Variants of a minibinder against a co-chaperone protein HscB homolog

The target was a co-chaperone protein HscB homolog from Gammaproteobacteria.

Target sequence: MQSLIRNYFTLFNLPEACELDQESLSAEYRRQQGEVHPDRFANAEEPEKLRAVQLSSYLNEAYETLKSPLRRAAYLLSLRDIDVEQVNQNDLSMDLLLEQIQLREKLDELPIDESALASLDALRSEVNVKLEKQEKKFAEFFDLENFNEAKKVYHELQFLYKLSAEIDAGEEIRLGY

Starting binder sequence: MSTKEEIEILMELIIEMQELKKKLAELEESDPSDSPEVIAIRKEIKKVFKKILYYMRKLFILQ

Co-folded model of the target and the binder:
């Protein structure tokens, strides 16, 4: 196995794209992890055993990155030398940020008991509609090589995914899980 | 400080940012980018943005 693997997509024999086939990704991940299983290296010398452990760890990081739509988007931007961790004022729309804060206020204002479950479902639907719209916009801007606008959409996705997770957690609390 | 208070502060900062950006746009029509007033407003925008980013990360993005 070569020590320099340049791209997570080529690692899994996938096209470099905003959308990917999750089943193809999962199947290739399982196949490659099976090739580096400790049983295959029981009689190998220590340098070969170490390389197998390192490859297994690299496979897992690449898989977890490509599996997540948000982490995949950040990775695609990084291949174009755009670091989503460096946030400038032009990376955020103040109008959209206010809109997203208002969604958070809707969530925080809900009762903490089961009477809020219908409102939580309505809020989840609103967030899912926005997520679907923004995921399409990210792919469109990225495919047009408009990476500055794609970065803005990435940050909107980041907020919406966080809000979605908080809605799921809020449902669990109200259901007693 | 309560989450409600922090959200209110963040909203006020965003409104302040919008006002500063409007002021900057008006000045850039008449003044060069190296004028003292343009430089002062750009400095204030950076200060307000750092505060916005702090509260955004705390409340919504980087928990």
């Amino acid at each position: 196995m070569q020590s320099l693997i340049r791209n997570y997509f080529t690692l899994f024999n996938l096209p470099e794209a905003c959308e990917l086939d999750q089943e193809s990704l999962s199947a290739e991940y399982r196949r490659q992890q099976g090739e580096v299983h400790p049983d295959r290296f029981a009689n190998a010398e220590e340098p070969e055993k170490l390389r197998a452990v390192q490859l297994s760890s690299y496979l897992n990081e690449a898989y977890e990155t490509l599996k997540s739509p948000l982490r995949r988007a950040a990775y695609l931007l990084s291949l174009r030398d755009i670091d989503v961790e460096q946030v400038n004022q032009n990376d955020l729309s103040m109008d959209l940020l206010l809109e997203q804060i208002q969604l958070r206020e809707k969530l925080d204002e809900l009762p903490i008991d089961e009477s809020a479950l219908a409102s939580l479902d309505a809020l989840r639907s609103e967030v899912n509609v926005k997520l679907e719209k923004q995921e399409k916009k990210f792919a469109e801007f990225f495919d047009l090589e408009n990476f500055n606008e794609a970065k803005k959409v990435y940050h909107e996705l980041q907020f919406l995914y966080k809000l979605s997770a908080e809605i799921d957690a809020g449902e669990e609390i109200r259901l007693g899980y | 400080m309560s989450t409600k208070e922090e959200i209110e502060i963040l909203m006020e900062l965003i409104i302040e940012m919008q006002e500063l950006k409007k002021k900057l746009a008006e000045l850039e029509e008449s003044d060069p980018s190296d004028s003292p007033e343009v430089i002062a407003i750009r400095k204030e925008i950076k200060k307000v943005f750092k505060k916005i980013l702090y509260y955004m990360r705390k409340l919504f993005i980087l928990q």

All structures and changes in binding described here were predicted by computation, and none was observed experimentally.

The binder replacements F49->Y/I61->M were predicted to be very harmful relative to the starting design. F49, on helix 2, had rested against target V87, N88, Q89 and L92, and loop residue I61 against target Q158. The variant could not be placed reliably on the target. The added hydroxyl may have suited the F49 site poorly, but the two effects were not separated. The starting design remained the current lead.

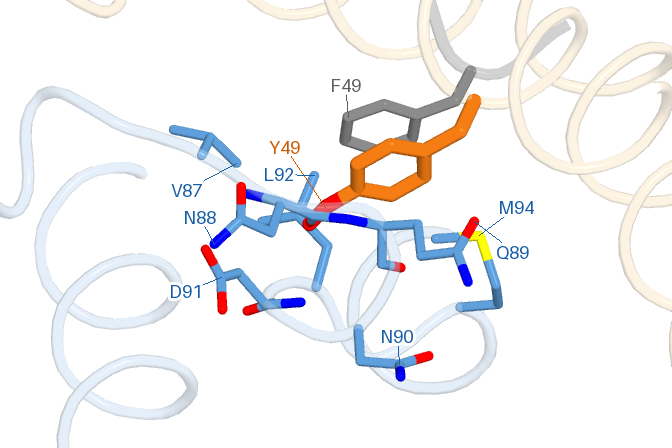
F49->Y is shown with target V87, N88, Q89, L92 and M94, with the old side chain gray, the new one orange and target residues blue. The close-ups each come from a single predicted structure, whose polar contacts are dashed; the description keeps to bonds found in a majority of the models.

With M17->R/Q18->I, computed binding went down sharply. Both original helix 1 residues had touched target M94, and Q18 had also hydrogen-bonded to target D95. No dependable bound arrangement emerged. A charged arginine beside the nonpolar target methionine was one plausible cause.

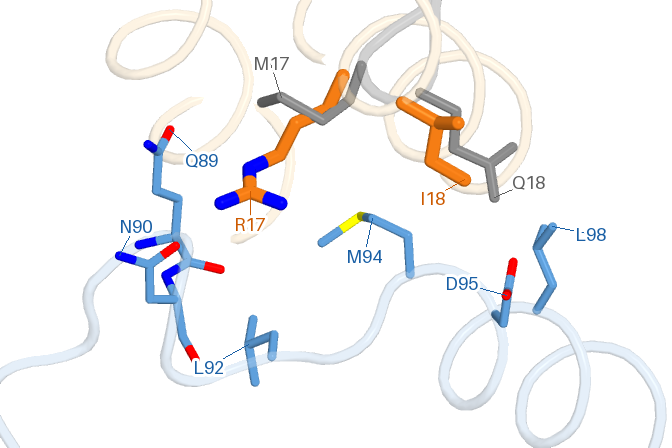
M17->R/Q18->I is overlaid on the earlier design's pose, near target M94, D95 and L98.

Q18->M was predicted to be harmless, leaving binding about the same. Methionine kept the contact with target M94 but gave up the hydrogen bond to target D95, suggesting that this bond contributed little. The replacement was not carried forward.

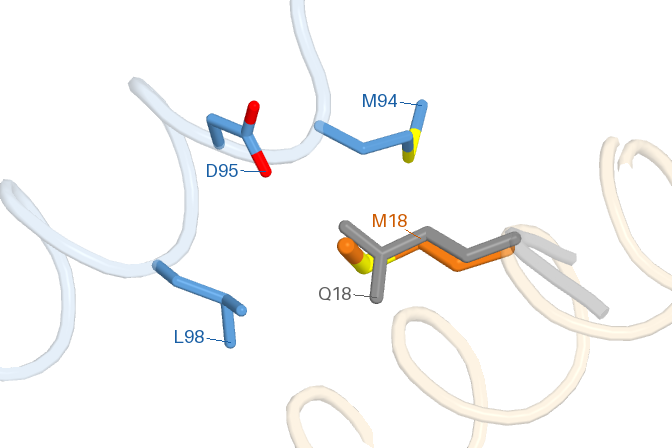
Q18->M is shown with target M94, D95 and L98.

The predicted effect of L53->K was roughly neutral. On helix 2, lysine lay against target V87 as leucine had, and added a hydrogen bond to its backbone. The hydrocarbon stem of lysine probably stood in for leucine, while the new bond brought no evident net gain. The current lead was unchanged.

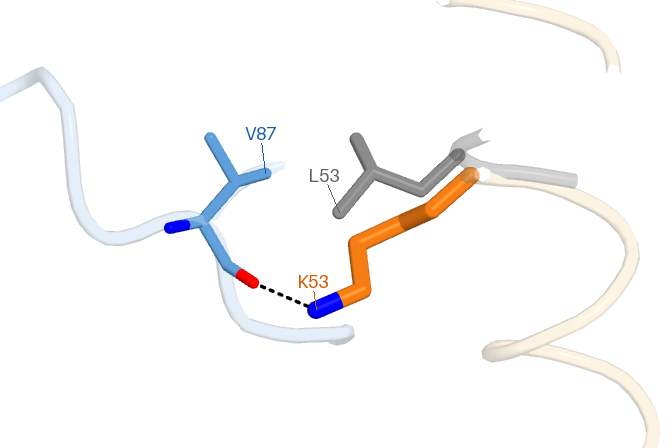
L53->K is shown beside target V87.

The design carrying I7->K/I14->L/I61->G was expected to be a stronger binder. On helix 1, K7 preserved the contact with target E105 and formed salt bridges to target E105 and D108, while L14 covered the same nonpolar patch as isoleucine, target M94, L97 and L98. G61 lost target Q158 and only grazed target K162, but binder L62 now reached target F159 and K162, perhaps because glycine made the loop more flexible. Binder F60 gained target Q100, and the hydrogen bonds from binder Q18 and L59 disappeared. No single replacement could be credited, and all three passed into the current lead.

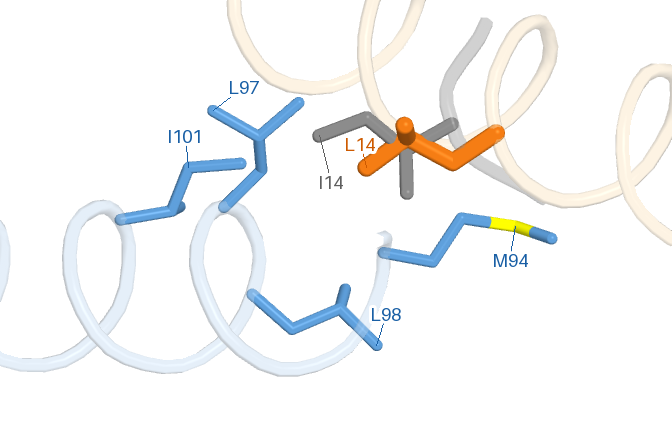
I14->L is shown with target M94, L97, L98 and I101.

D31->L was expected to hurt and was not retained. Neither side chain at this binder loop position made lasting contact with the target. Elsewhere, binder M56 lost target L92, and binder F60 lost target Q100 and F159. Aspartate often suits exposed loops better than leucine, so an indirect effect on the binder's shape was possible.

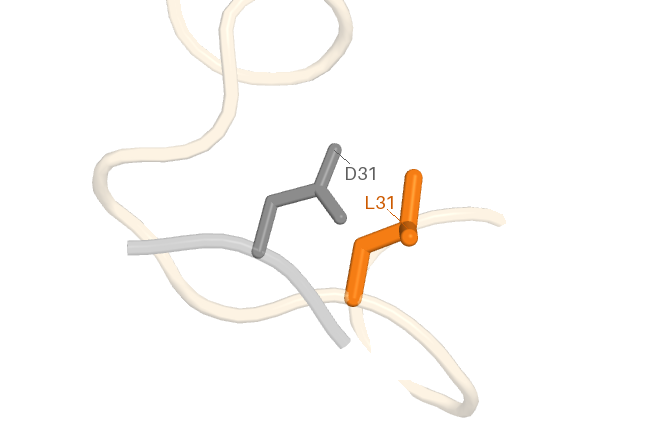
D31->L is shown with no target residue close enough to draw.

F49->V had a strongly negative predicted effect. The ring that had spanned target V87, N88, Q89 and L92 was gone, and the binder's placement became uncertain. Made alone, this replacement showed the importance of binder position 49. Valine was probably too short to cover that stretch, and its branched shape is also less favorable in a helix.

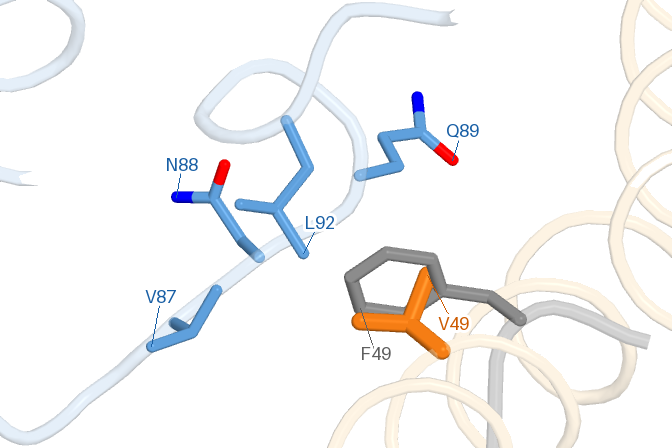
F49->V is shown with target V87, N88, Q89 and L92.

Computed binding went far down with F49->E/L53->Y. E49 made only marginal contact with target Q89 and L92. Y53 extended beyond target V87 to L92 and F159 and hydrogen-bonded to target H155. Binder I52, M56 and R57 also gained contacts, whereas M11, L14 and Q18 on helix 1 lost some. The gains along helix 2 apparently could not offset those losses and the exchange of an aromatic ring for a charge.

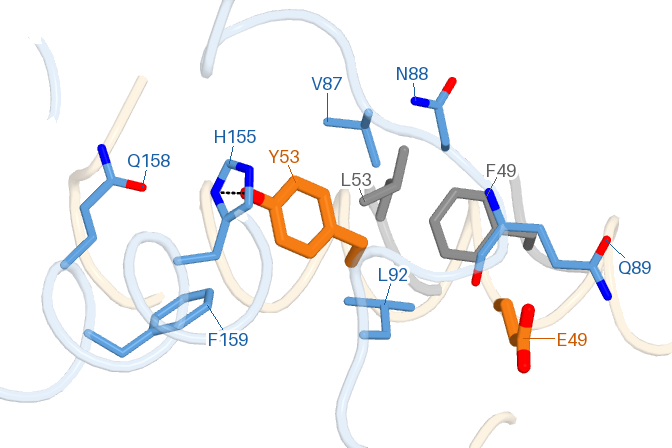
F49->E/L53->Y is shown with target V87, Q89, L92, H155 and F159.

E6->M was predicted to be helpful, and this design became the current lead. Neither residue at this helix 1 position engaged the target steadily, so direct contacts did not explain the result. Elsewhere, binder M56 traded target L92 for I101, and binder L59 settled against target R104 and regained its backbone hydrogen bond there. Binder Q18 lost target M94, and binder F60 lost target I101.

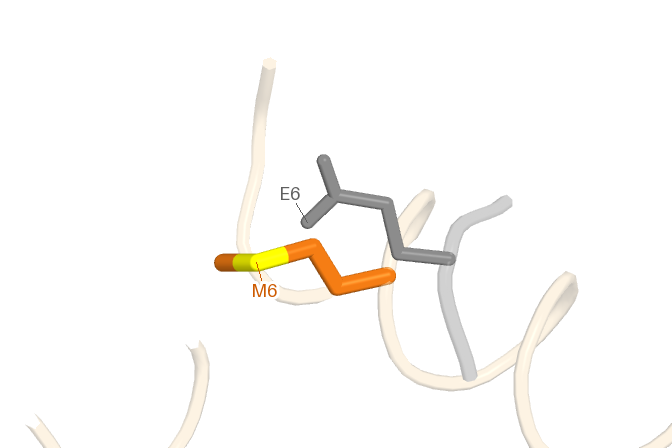
E6->M is shown with no target residue within drawing range.

The F60->L/L62->V design was expected to be a much weaker binder. At the end of helix 2, L60 kept target R104 and F159 and added a backbone hydrogen bond to the former, but no longer reached target Q100. V62 kept target Q158 and F159 but lost K162. Binder L59 also came away from target R104. The smaller side chains probably filled this region less well, although their shares of the effect were unresolved.

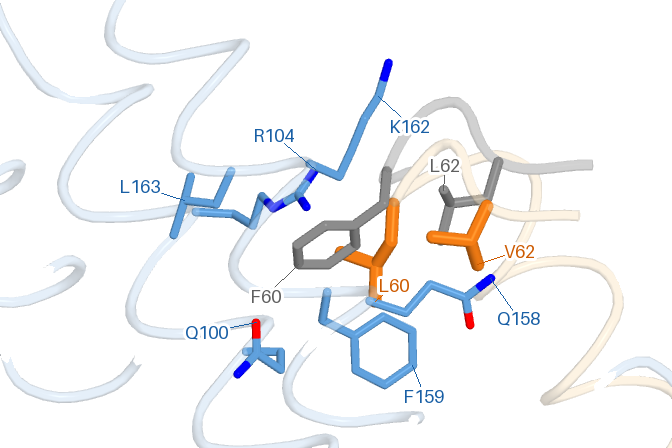
F60->L/L62->V is shown with target Q100, R104, Q158, F159 and K162.

D31->L, now made in the current lead containing M6, was predicted to be very harmful. The loop position again had no persistent target contact, and the only loss was the packing of binder L59 against target R104. The contacts did not account for so large an effect.

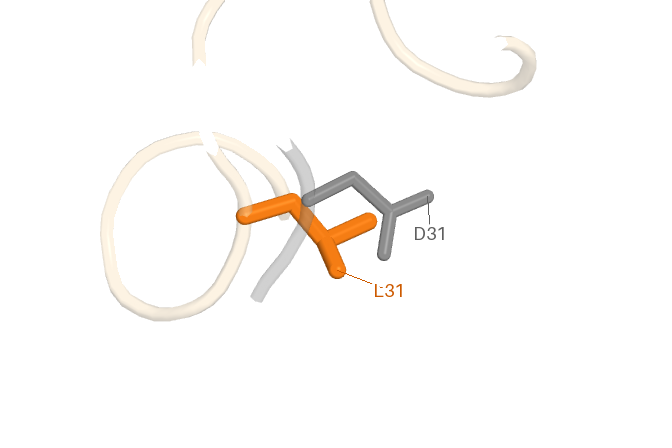
The binder replacement D31->L is shown without target residues, none being near enough.

For F49->A/M56->A, the predicted effect was negative. A49 retained only target Q89. M56 had lain against target L97, I101 and F159, whereas A56 merely brushed target L92 and L97. Binder I52 and L53 picked up contacts around target Q89, while binder L59 and L62 lost packing against target R104 and K162, respectively. Neighboring residues may have partly covered the surface that the alanines vacated.

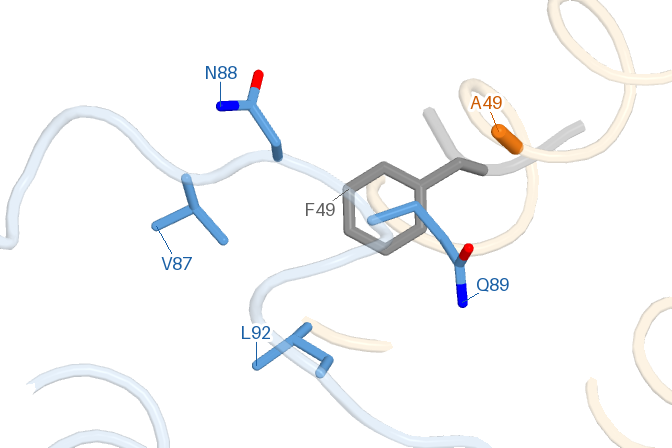
F49->A is shown with target V87, N88, Q89 and L92.

I45->L/L59->E was expected to hurt considerably. Binder position 45, on helix 2, only skimmed target Q89 with either side chain. E59 kept the backbone hydrogen bond to target R104 but lost leucine's packing there and brought a negative charge near target D108. Binder M56 also lost target I101. Repulsion between the acidic residues was a likely contributor, though L59->E was not examined alone.

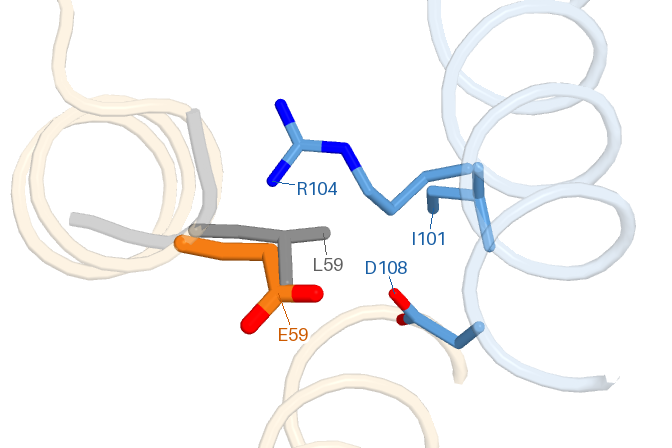
L59->E is shown with target I101, R104 and D108.

With K7->D/K21->A/F60->Y, computed binding went down steeply, and no trustworthy complex was obtained. K7 had paired with target E105 and D108, K21 had scarcely reached target M94, and F60 had fitted against target Q100, R104 and F159. Aspartate could have repelled the acidic target residues, and the tyrosine hydroxyl could have been hard to accommodate, but neither explanation was isolated.

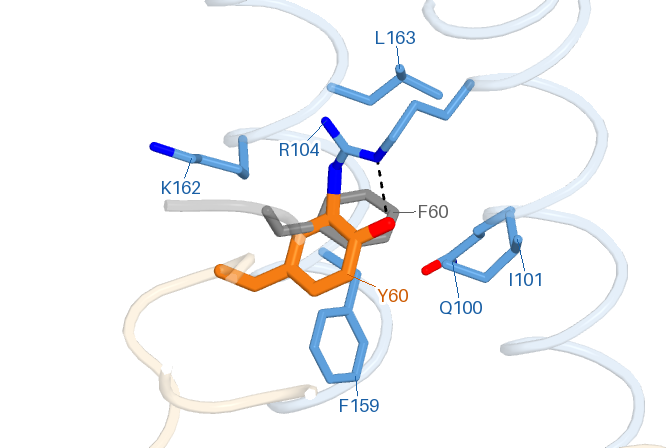
F60->Y is shown with target Q100, I101, R104, F159, K162 and L163.

The design with M11->Y/S30->L/F49->A was expected to be a far weaker binder. Y11 exchanged methionine's contact with target L98 for one with target I101 and a hydrogen bond to target E105. Binder position 30 had no steady partner before or after, and binder L59 lost its packing against target R104. A49 kept only a faint contact with target Q89. Loss of the ring was a plausible cause, in line with F49->V.

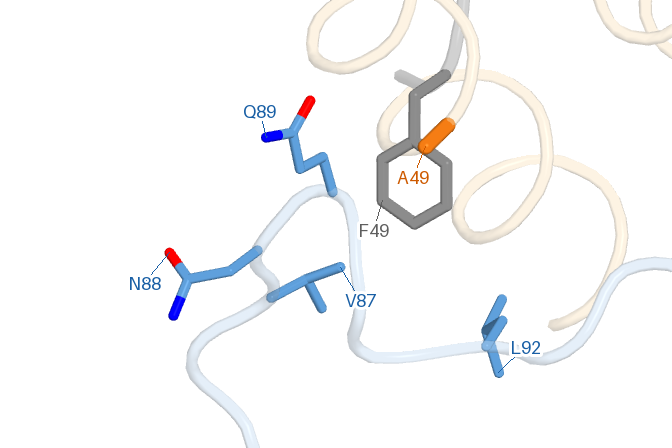
F49->A is shown beside target V87, N88, Q89 and L92.

M56->L/F60->L/L62->V had a large negative predicted effect. Each new side chain touched less of the target: L56 lost target I101 and F159, L60 lost target Q100, and V62 lost target Q158 and K162. Binder L59 again ceased to lie against target R104. Since all three replacements were nonpolar, reach and shape appeared to matter here beyond hydrophobicity alone.

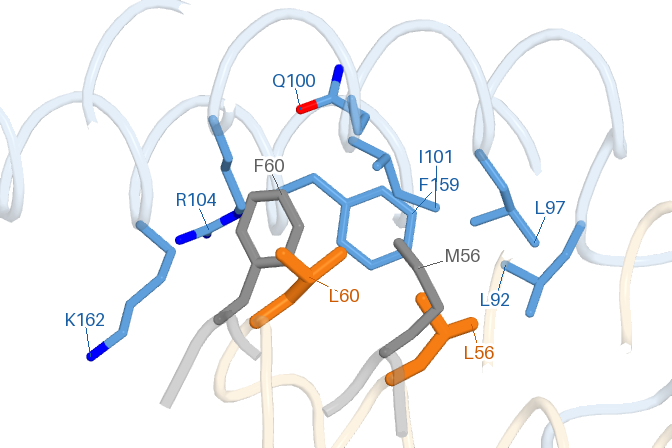
M56->L/F60->L is shown with target L97, Q100, I101, R104 and F159.

K7->S/M11->I was predicted to be harmless but brought no clear gain, and it was not kept. S7 gave up the salt bridges to target E105 and D108, and I11 touched target I101 in place of L98. Binder F60 gained target L97 and I101, amid other shifts at binder M17, M56 and L59. The salt bridges therefore seemed dispensable, or at least replaceable by nonpolar contacts.

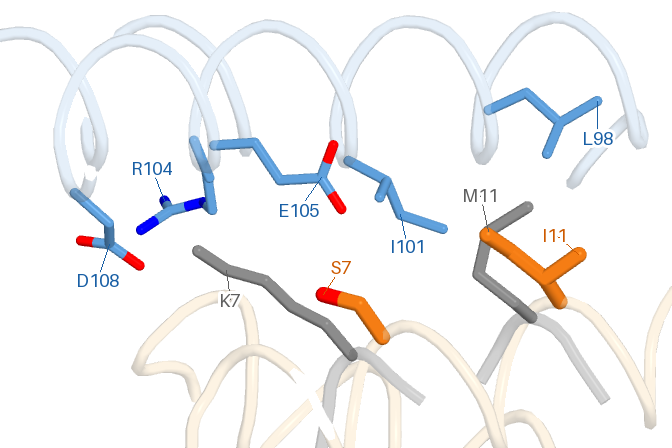
K7->S/M11->I is shown with target L98, I101, E105 and D108.

Computed binding went up with K7->I/R57->Y, and both replacements entered the current lead. Binder position 7 returned to its starting isoleucine, trading salt bridges for close contact with target I101 and E105. On helix 2, R57 had hardly met target E85 and V87, whereas Y57 rested on target F159. Binder T3 gained target D108, and binder L59 lost its backbone hydrogen bond. Added aromatic and aliphatic packing plausibly explained the gain, but either replacement could have been responsible.

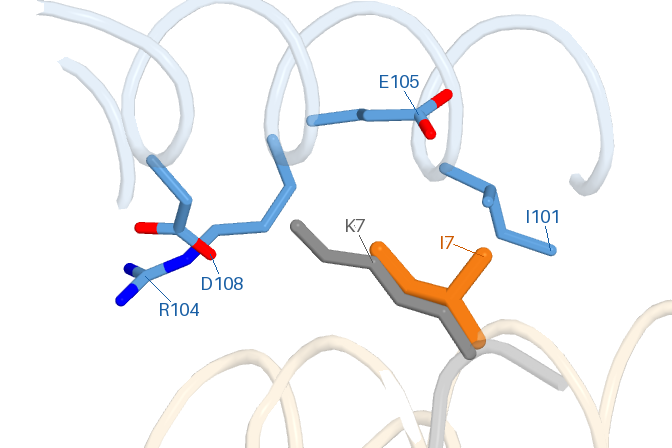
K7->I is shown with target I101, R104, E105 and D108.

F49->A/M56->A/F60->E was predicted to be severely harmful, and the current lead stood. The original helix 2 side chains had together covered the target from V87 and L92 across L97 and I101 to R104 and F159. Without them, no reliable binding geometry was found, probably because much of the binder's nonpolar face had been trimmed away or given a charge.

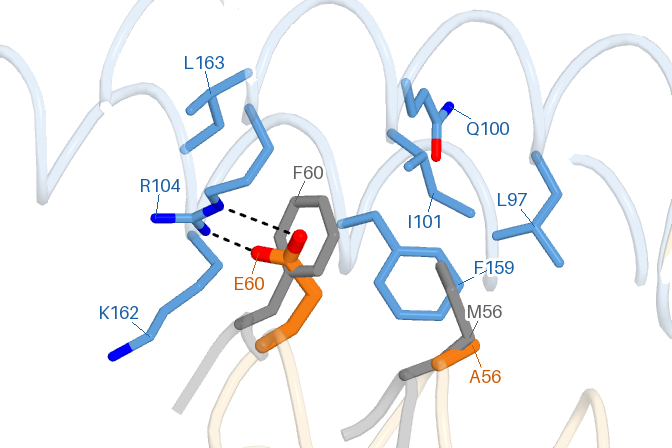
M56->A/F60->E is shown with target L97, Q100, I101, R104 and F159.

The best design overall differed from the start by E6->M/I14->L/R57->Y/I61->G. It was expected to be a much stronger binder than the starting design, and its interface was modelled with confidence.

Final binder sequence: MSTKEMIEILMELLIEMQELKKKLAELEESDPSDSPEVIAIRKEIKKVFKKILYYMYKLFGLQ

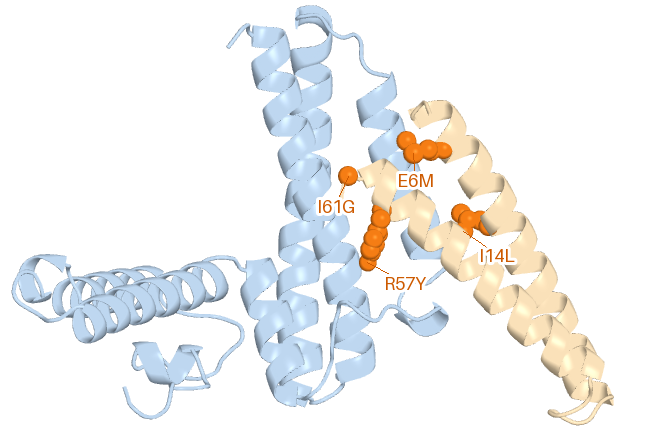
The whole final complex is shown with the target pale blue, the binder pale orange and the side chains that differ from the start as orange spheres.

Taken together, the predictions favored a broad, mostly nonpolar face formed by both binder helices. On helix 2, they favored phenylalanine at position 49 against target V87, N88, Q89 and L92, the preference most directly supported at the interface. Combined replacements also pointed to a long, flexible methionine at binder position 56 against target L97, I101 and F159, phenylalanine at 60 against target Q100, R104 and F159, and leucine at 59 against target R104. Binder Y57 and L62 completed the cover of target F159, with glycine at 61 in the adjoining loop. On helix 1, the nonpolar side chains of I7, L10, M11, L14 and M17 lined the target helix bearing M94, L97, L98 and I101. Binder positions 18 and 53 tolerated methionine and lysine, respectively, and salt bridges from binder position 7 were not required.

The predictions disfavored designs that replaced binder F49, shortened the side chains at binder positions 56, 60 and 62, put a charge at binder position 17 or 60, or placed acidic residues near target E105 and D108, although most of these changes were examined only in combination. Outside the interface, they favored methionine over glutamate at binder position 6 and aspartate over leucine at 31, for reasons the contacts left unexplained.